Designing an antibody Fv against an archaeal Cas2

A lone phenylalanine sits on a helix among lysines and arginines at this site on the CRISPR-associated endoribonuclease Cas2 from a Thermoprotei archaeon. All structures and binding effects described here are computed, not measured.

Target: MRVVVVYDISNDNKRFKLASELKRLGLSRIQRSAFTGMLDSSRLRDLYRICERYASDSRDIIHTFVLCGYDWSRRRAFGTYERRVVENVVLV

Starting Fv: VH: EVHLQQSGPELVKPGASVKMSCKTSGYTFTNDQIHWMKQSHGKSLEWIGGIDPSDGETTYNQKFKVRATLTVGRSSSTAYMDLRSLTSEDSAVYYCVRIRWSYDTDSAVWGAGTTVTVSS VL: DIVLTQSPGSLTVSLGQRATISCRASESLSLFGTNDLHWYQQKPGQSPKLLIYRASNLAFGIPARFNGSGSGTDFALTINPVEADDVATYFCQQTYGENWTFGGGTKLEIK

The predicted pose of the binder on its target:
């Protein structure tokens, strides 16, 4: 199943940790607070457990979207994530 | 084989800054996080913070956030830590660590450490 | 911050015996059967090496005589049988909280 996860997490450390957990599930970042990937039923259940853990503050929110292949194929992206000035990356 | 080559020892005076480096090899640099740890002589480890090389996002132990800055050079596969306003309590070994989170396994590969000595 | 309390601070055992090191967390590290508690070995003059991740999983290349157990707030590292190569300091670490923390360490010695 194609999954898209978007989030708004106020605490920097918690936001960093959530991203780590999403990478652990096999999701890939598509922009600053958004991840996507293909999950089976087991990993989708793990995703919901992670989201429940990390959305505990009243200022935090996480949305997950489960898409069929057709809806995913109609996705459009505008701009390039990689061209943004990325904080803490130096030219060396 | 994953390897983290840390910069050499630093001897500095109180109030100075140091910038240490951690050159990585044997994996795709942007896939995994780099974390930094402090170990004072005869004491336990402290987590300083971490950086994701893919987007430069950082997380800090609040204790270090004012004085520490984590950066990466993606083309050189190198992580950096700048530690400012040093005191004698900053005399320690500083490790960089590549941390991989995966569904099946976790792994951590440590550098050999950079010794910082702050003397008056 | 989550406090990790290790006991004992040092431990002396004979070769071939069992060594058990305890780590207690000030709050539960458990969510849906997963515990973000890890064990490290640090031999004298070396950097730490990951032994056990997520309470009970043996890290790559670590001998089966190392075993992690526990959940929630109470965790243990067991070494059985203890070998001469195991002389080291052992640390627990949690990655559950916003700030990652380590236990105070347990020094293992052979008599």
């Amino acid at each position: 199943m194609r999954v898209v996860v978007v989030y708004d997490i106020s605490n920097d450390n918690k936001r960093f940790k959530l991203a780590s957990e999403l990478k652990r599930l096999g999701l890939s970042r598509i922009q600053r607070s958004a991840f996507t990937g293909m999950l089976d039923s087991s990993r989708l259940r793990d995703l919901y457990r992670i989201c429940e853990r990390y959305a505990s503050d009243s200022r935090d929110i996480i949305h997950t979207f489960v898409l069929c292949g057709y809806d995913w194929s109609r996705r459009r992206a505008f701009g390039t994530y990689e061209r943004r000035v990325v904080e803490n990356v130096v030219l060396v | 084989e994953v390897h983290l080559q840390q910069s050499g020892p630093e001897l500095v005076k109180p109030g100075a800054s140091v910038k240490m480096s951690c050159k990585t090899s044997g994996y795709t640099f942007t896939n995994d996080q780099i974390h930094w740890m402090k170990q004072s002589h005869g004491k336990s480890l402290e987590w300083i913070g971490g950086i994701d090389p893919s987007d430069g996002e950082t997380t800090y132990n609040q204790k270090f956030k004012v004085r520490a800055t984590l950066t990466v050079g993606r083309s050189s596969s190198t992580a950096y830590m700048d530690l400012r306003s040093l005191t004698s309590e900053d005399s320690a070994v500083y490790y960089c660590v590549r941390i991989r989170w995966s569904y099946d396994t976790d792994s951590a590969v440590w550098g050999a450490g950079t010794t910082v000595t702050v003397s008056s | 911050d989550i406090v990790l309390t290790q006991s004992p601070g040092s431990l002396t055992v004979s070769l071939g015996q069992r060594a058990t090191i305890s780590c207690r967390a000030s709050e539960s590290l458990s969510l849906f059967g997963t515990n973000d508690l890890h064990w490290y070995q640090q031999k004298p003059g070396q950097s730490p090496k990951l032994l056990i991740y997520r309470a009970s999983n043996l890290a790559f290349g670590i001998p089966a005589r190392f075993n992690g157990s526990g959940s929630g707030t109470d965790f243990a590292l067991t070494i059985n049988p203890v070998e001469a190569d195991d002389v080291a300091t052992y640390f627990c670490q949690q990655t559950y909280g916003e700030n990652w923390t380590f236990g105070g360490g347990t020094k293992l010695e052979i008599k």

Numbering is sequential along each chain. Binder residues are marked heavy or light, and unmarked residues, such as that phenylalanine, Phe16, are the target's.

The first step is heavy D52S in CDR-H2, where the aspartate rests on Phe16 and forms salt bridges with Lys23 and Arg29. Binding drops sharply, per the model. The variant has no reliable pose, but the likely cause is that serine cannot balance two positive charges.

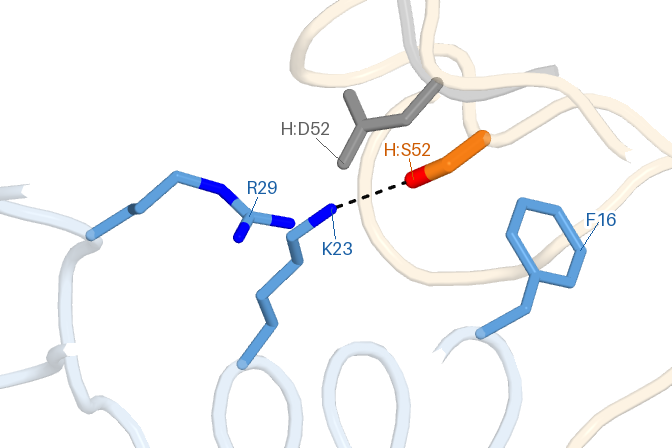
Heavy D52S beside Phe16, Lys23 and Arg29, with the old side chain gray, the new one orange and target residues blue. These views use one predicted model apiece and draw its polar contacts as dashes; the text follows the consensus of the predictions, so the two can differ.

Heavy G50L/S102Y changes a CDR-H2 glycine grazing Phe16 and a CDR-H3 serine grazing Arg24. The call is that binding is far down. No convincing pose emerges, and either larger side chain may crowd the interface.

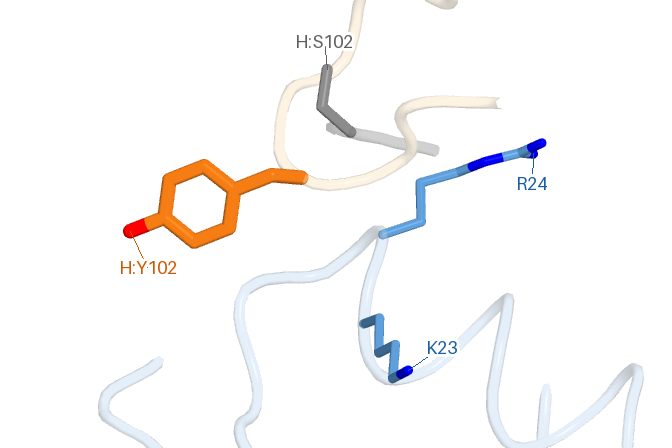
Heavy S102Y, laid onto the earlier pose, with Lys23 and Arg24.

Heavy P53M/S54D alters CDR-H2, where the proline brushes Val89 and the serine brushes Lys23 and Arg29. Swap these in and the Fv is predicted to be a much stronger binder, so both carry forward. Heavy Asp54 forms a salt bridge with Arg29, while heavy Met53 makes no lasting target contact. Elsewhere, heavy Trp101 gains contact with Lys23, and light Asp36 trades Arg53 for Arg24. The added charge pair is the likeliest explanation, though replacing proline could also relax the loop.

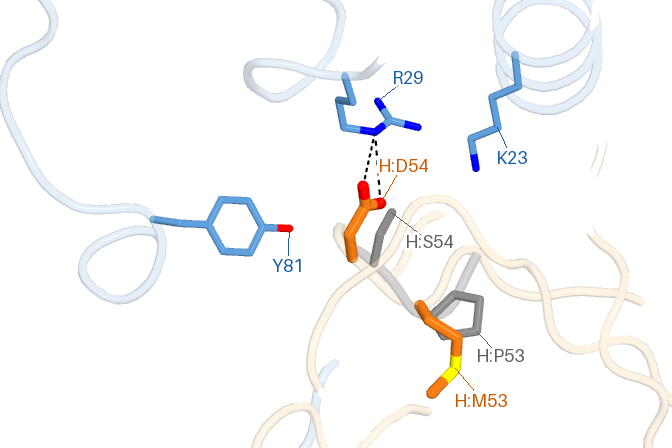
Heavy P53M/S54D with Lys23, Arg29 and Tyr81.

Heavy D54S/light E98N replaces that Arg29 partner and a CDR-L3 glutamate lying against Asn13. With this pair, the modelled hold loosens greatly. Heavy Ser54 hydrogen-bonds to Lys23, and light Asn98 to Asn11 and, through backbone, Asn13. These neutral bonds probably cannot repay the lost salt bridges, to Arg29 and between heavy Glu57 and Arg32.

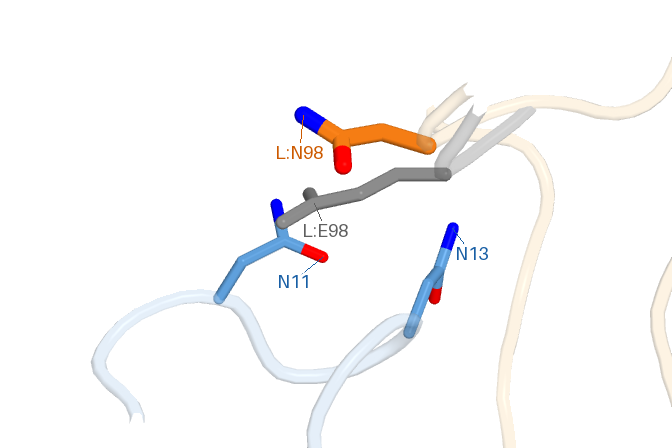
Light E98N, with the old binder laid onto the new pose, beside Asn11 and Asn13.

Heavy I51F/light Y96W enlarges a CDR-H2 isoleucine skimming Phe16 and Asn88, and a CDR-L3 tyrosine with a backbone hydrogen bond to Lys17. Computationally, the variant binds comparably to the best design so far and is not kept. The pose shifts: light Trp96 lies against Arg53 and bonds to it through backbone, while heavy Phe51 only skims Phe16. Heavy Asp52 loses its bridge to Arg29, so gains and losses may cancel.

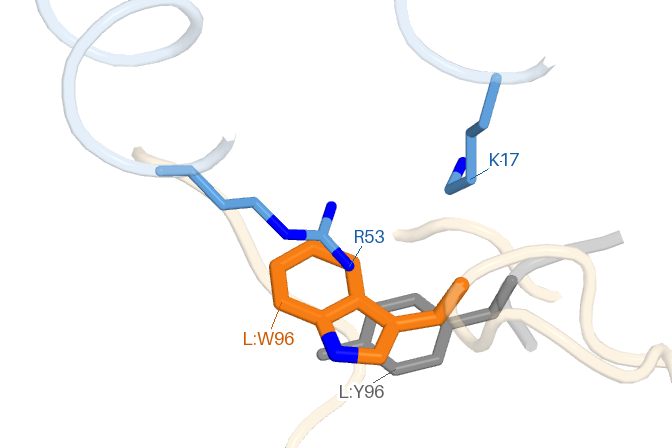
Light Y96W with Lys17 and Arg53.

Heavy N31H/D52A changes a CDR-H1 asparagine that touches Lys23 and bonds to it through backbone, along with the aspartate bridging Lys23 and Arg29. Predicted binding falls steeply. Heavy His31 still touches Lys23, without the bond, and heavy Ala52 only rests on Phe16. Given the first step, the missing carboxylate is the main suspect.

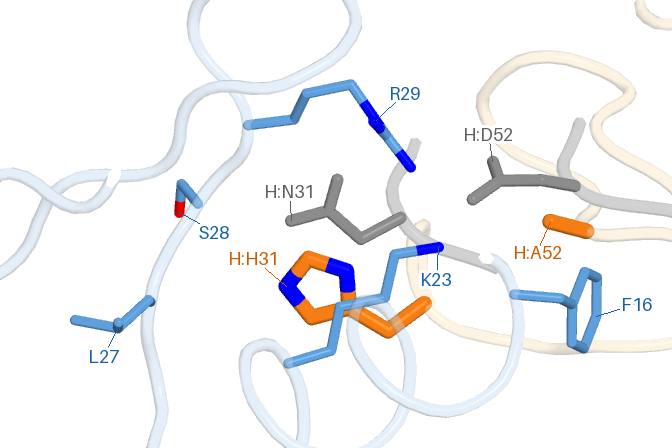
Heavy N31H/D52A with Phe16, Lys23, Leu27, Ser28 and Arg29.

Heavy D54S/light F32R replaces the aspartate paired with Arg29 and a CDR-L1 phenylalanine stacked against Arg49. The prediction is that binding is down. Heavy Ser54 makes only glancing contacts, and light Arg32 sets its positive charge beside Arg49. Both the lost attraction and the new repulsion could contribute.

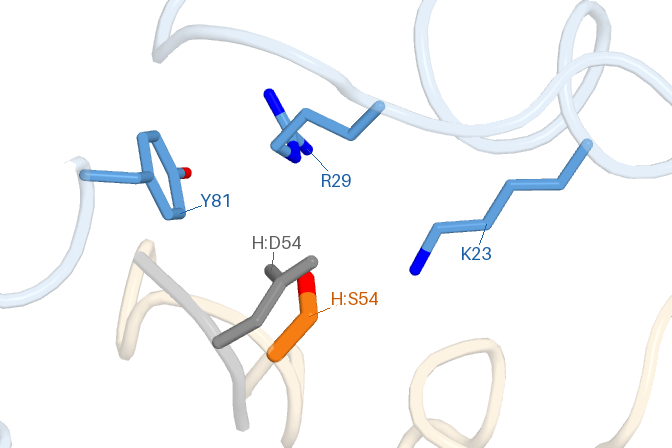
Heavy D54S with Lys23, Arg29 and Tyr81.

Heavy G50K/S102G changes the glycine near Phe16 and the serine at the edge of Lys23 and Arg24. The Fv ends up a much weaker binder in the model, with no dependable pose. Lysine may bring unwelcome bulk and charge to a basic surface, and glycine may make CDR-H3 too flexible.

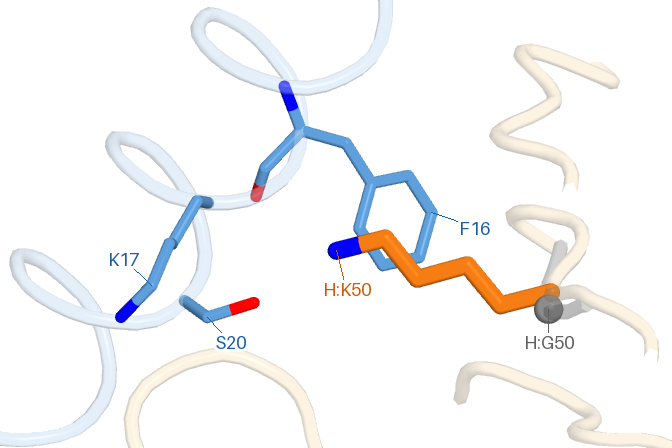
Heavy G50K, laid onto the earlier pose, with Phe16, Lys17 and Ser20.

Heavy D55I replaces a CDR-H2 aspartate that has a salt bridge to Arg29 and a backbone hydrogen bond to Arg32. The predicted hold tightens, and the mutation is kept. In a shifted pose, heavy Ile55 packs against both arginines, although heavy Glu57 loses its bridge to Arg32. Arg29 already has acidic partners at heavy 52 and 54, so covering its hydrocarbon stem is plausibly worth more than another charge.

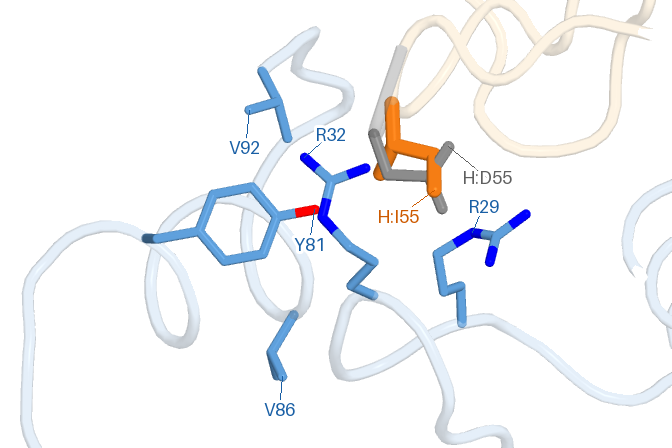
Heavy D55I with Arg29, Arg32, Tyr81, Val86 and Val92.

Heavy F29Y/G50D alters a CDR-H1 phenylalanine with no regular target contact and the glycine beside Phe16. The computed binding compares very unfavorably with the best design so far, and the pose is uncertain. This time heavy 50 carries a negative charge, which suggests that lack of room is the common problem, though the tyrosine may share the blame.

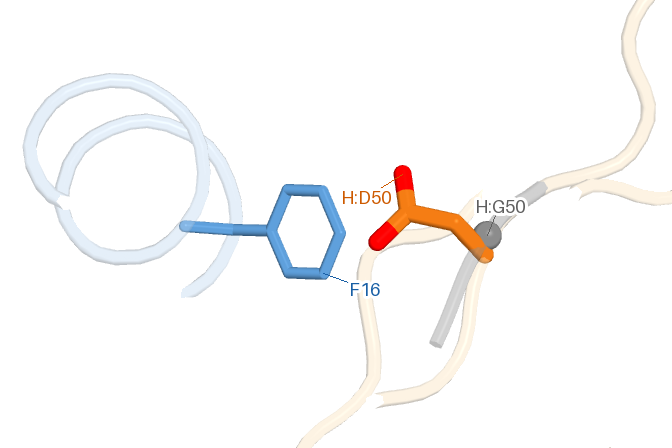
Heavy G50D, laid onto the earlier pose, with Phe16.

Light L31E/T34Y changes CDR-L1, where the leucine leans on Arg53 and the threonine just reaches Arg24. Binding holds steady, per the model, and the pair is left behind. The pose moves, light Glu31 forms a salt bridge with Arg53, and light Tyr34 hydrogen-bonds to Glu21 and lies against Arg24. These contacts do not explain the lack of a gain.

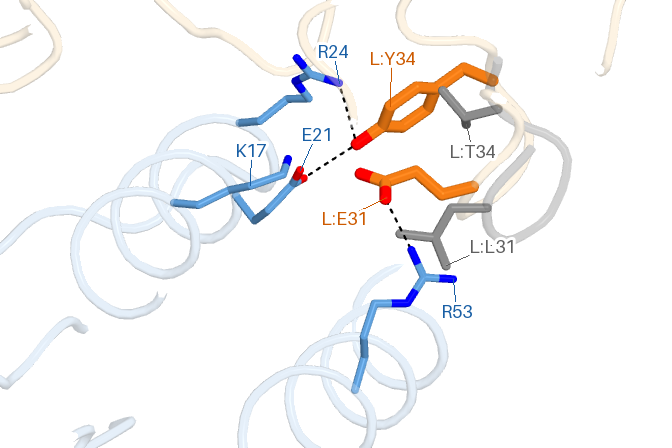
Light L31E/T34Y with Lys17, Glu21, Arg24 and Arg53.

Heavy Q33E/light E98L changes a CDR-H1 glutamine that touches Phe16 and hydrogen-bonds to Ser20, and the glutamate against Asn13. The call is that binding is up, and both mutations carry forward. Heavy Glu33 keeps the glutamine's contacts and adds a salt bridge to Lys23, while light Leu98 packs against Lys17. As the pose adjusts, heavy Asp54 pairs with Arg83 and heavy Glu57 regains Arg32. Adding charge without changing shape probably helps, but the two mutations' shares cannot be separated.

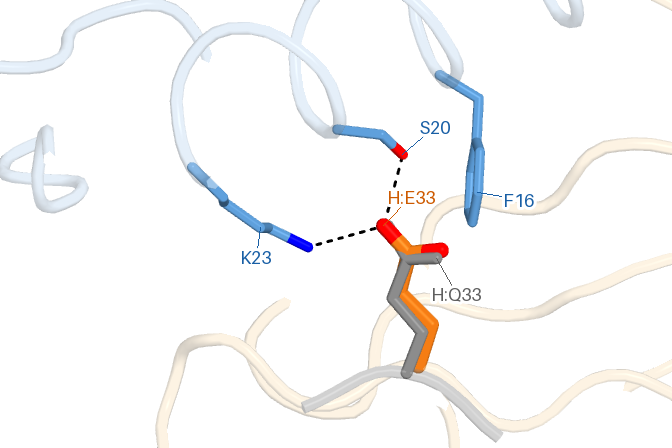
Heavy Q33E with Phe16, Ser20 and Lys23.

Heavy G50A/T59F changes the glycine by Phe16 and a CDR-H2 threonine that hydrogen-bonds to Asn13 and touches both it and Phe16. Swap these in and a weaker binder is expected. Heavy Ala50 presses on Phe16, and heavy Phe59 covers Asn13, Phe16 and Lys17, but the hydrogen bond disappears and heavy His35 loses Phe16. The extra bulk may displace better contacts than it makes.

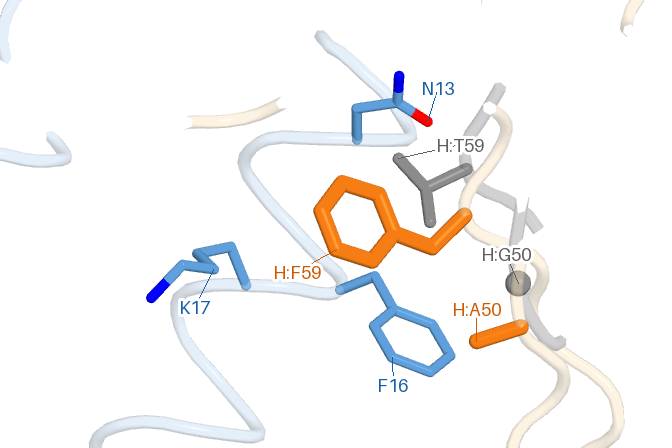
Heavy G50A/T59F with Asn13, Phe16 and Lys17.

Heavy T30I/light F32M replaces a CDR-H1 threonine grazing Lys23 and the phenylalanine on Arg49. The modelled hold is essentially unchanged, and neither is adopted. Heavy Ile30 only brushes Lys23, Arg29 and Arg83, while light Met32 spreads over Asp46, Arg49 and Ile50. One nonpolar side chain seems able to stand in for another at light 32.

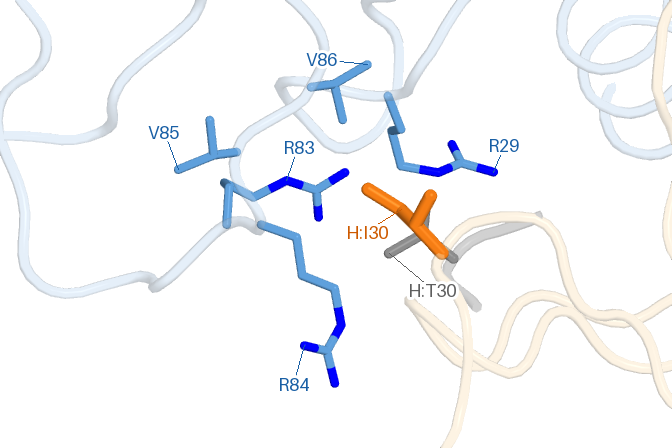
Heavy T30I with Arg29, Arg83, Arg84, Val85 and Val86.

Heavy S102H/light N99V changes the serine near Lys23 and Arg24 and a CDR-L3 asparagine in faint contact with Asn13. Computationally, the variant binds much like the best design so far, which stays in place. Heavy His102 hardly reaches Arg24, and light Val99 has no stable target contact, so both positions appear peripheral.

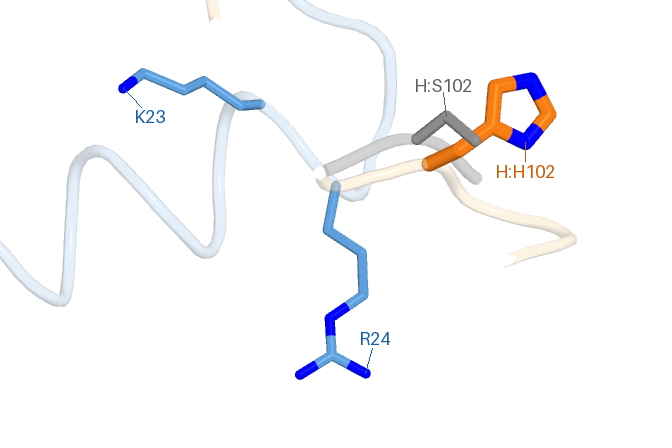
Heavy S102H with Lys23 and Arg24.

The best design overall carries heavy Q33E/P53M/S54D/D55I and light E98L. It has a confidently modelled interface and is predicted to bind far better than the start.

Final Fv: VH: EVHLQQSGPELVKPGASVKMSCKTSGYTFTNDEIHWMKQSHGKSLEWIGGIDMDIGETTYNQKFKVRATLTVGRSSSTAYMDLRSLTSEDSAVYYCVRIRWSYDTDSAVWGAGTTVTVSS VL: DIVLTQSPGSLTVSLGQRATISCRASESLSLFGTNDLHWYQQKPGQSPKLLIYRASNLAFGIPARFNGSGSGTDFALTINPVEADDVATYFCQQTYGLNWTFGGGTKLEIK

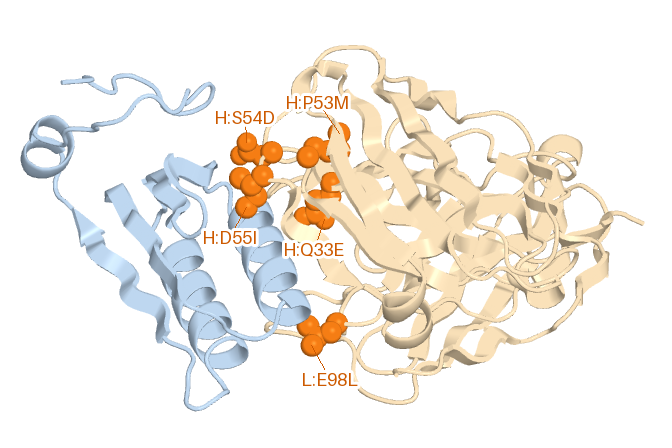
The final complex, with the target pale blue, the binder pale orange and side chains that differ from the start as orange spheres.

The predictions favor carboxylates aimed at Lys23 and Arg29. Heavy Asp52, which reaches both, has the firmest support, followed by heavy Asp54 and Glu33, which change only alongside other mutations. Heavy Glu57 extends the acidic patch to Arg15 and Arg32. Acid is not preferred everywhere: heavy 55 does better as isoleucine against Arg29, and leucine at light 98 is accommodated against Lys17.

Around Phe16, the predictions favor keeping heavy Gly50, His35 and the hydrogen-bonding Thr59. Heavy Trp101, Tyr103 and Asp106 engage Arg24 with aromatic packing, a backbone bond and a salt bridge, though they are untested here. The changes to avoid are neutralizing heavy 52 or 54, adding any side chain at heavy 50, and probably placing a positive charge beside Arg49. Extra contacts from CDR-L1 bring no predicted gain in the combinations tried.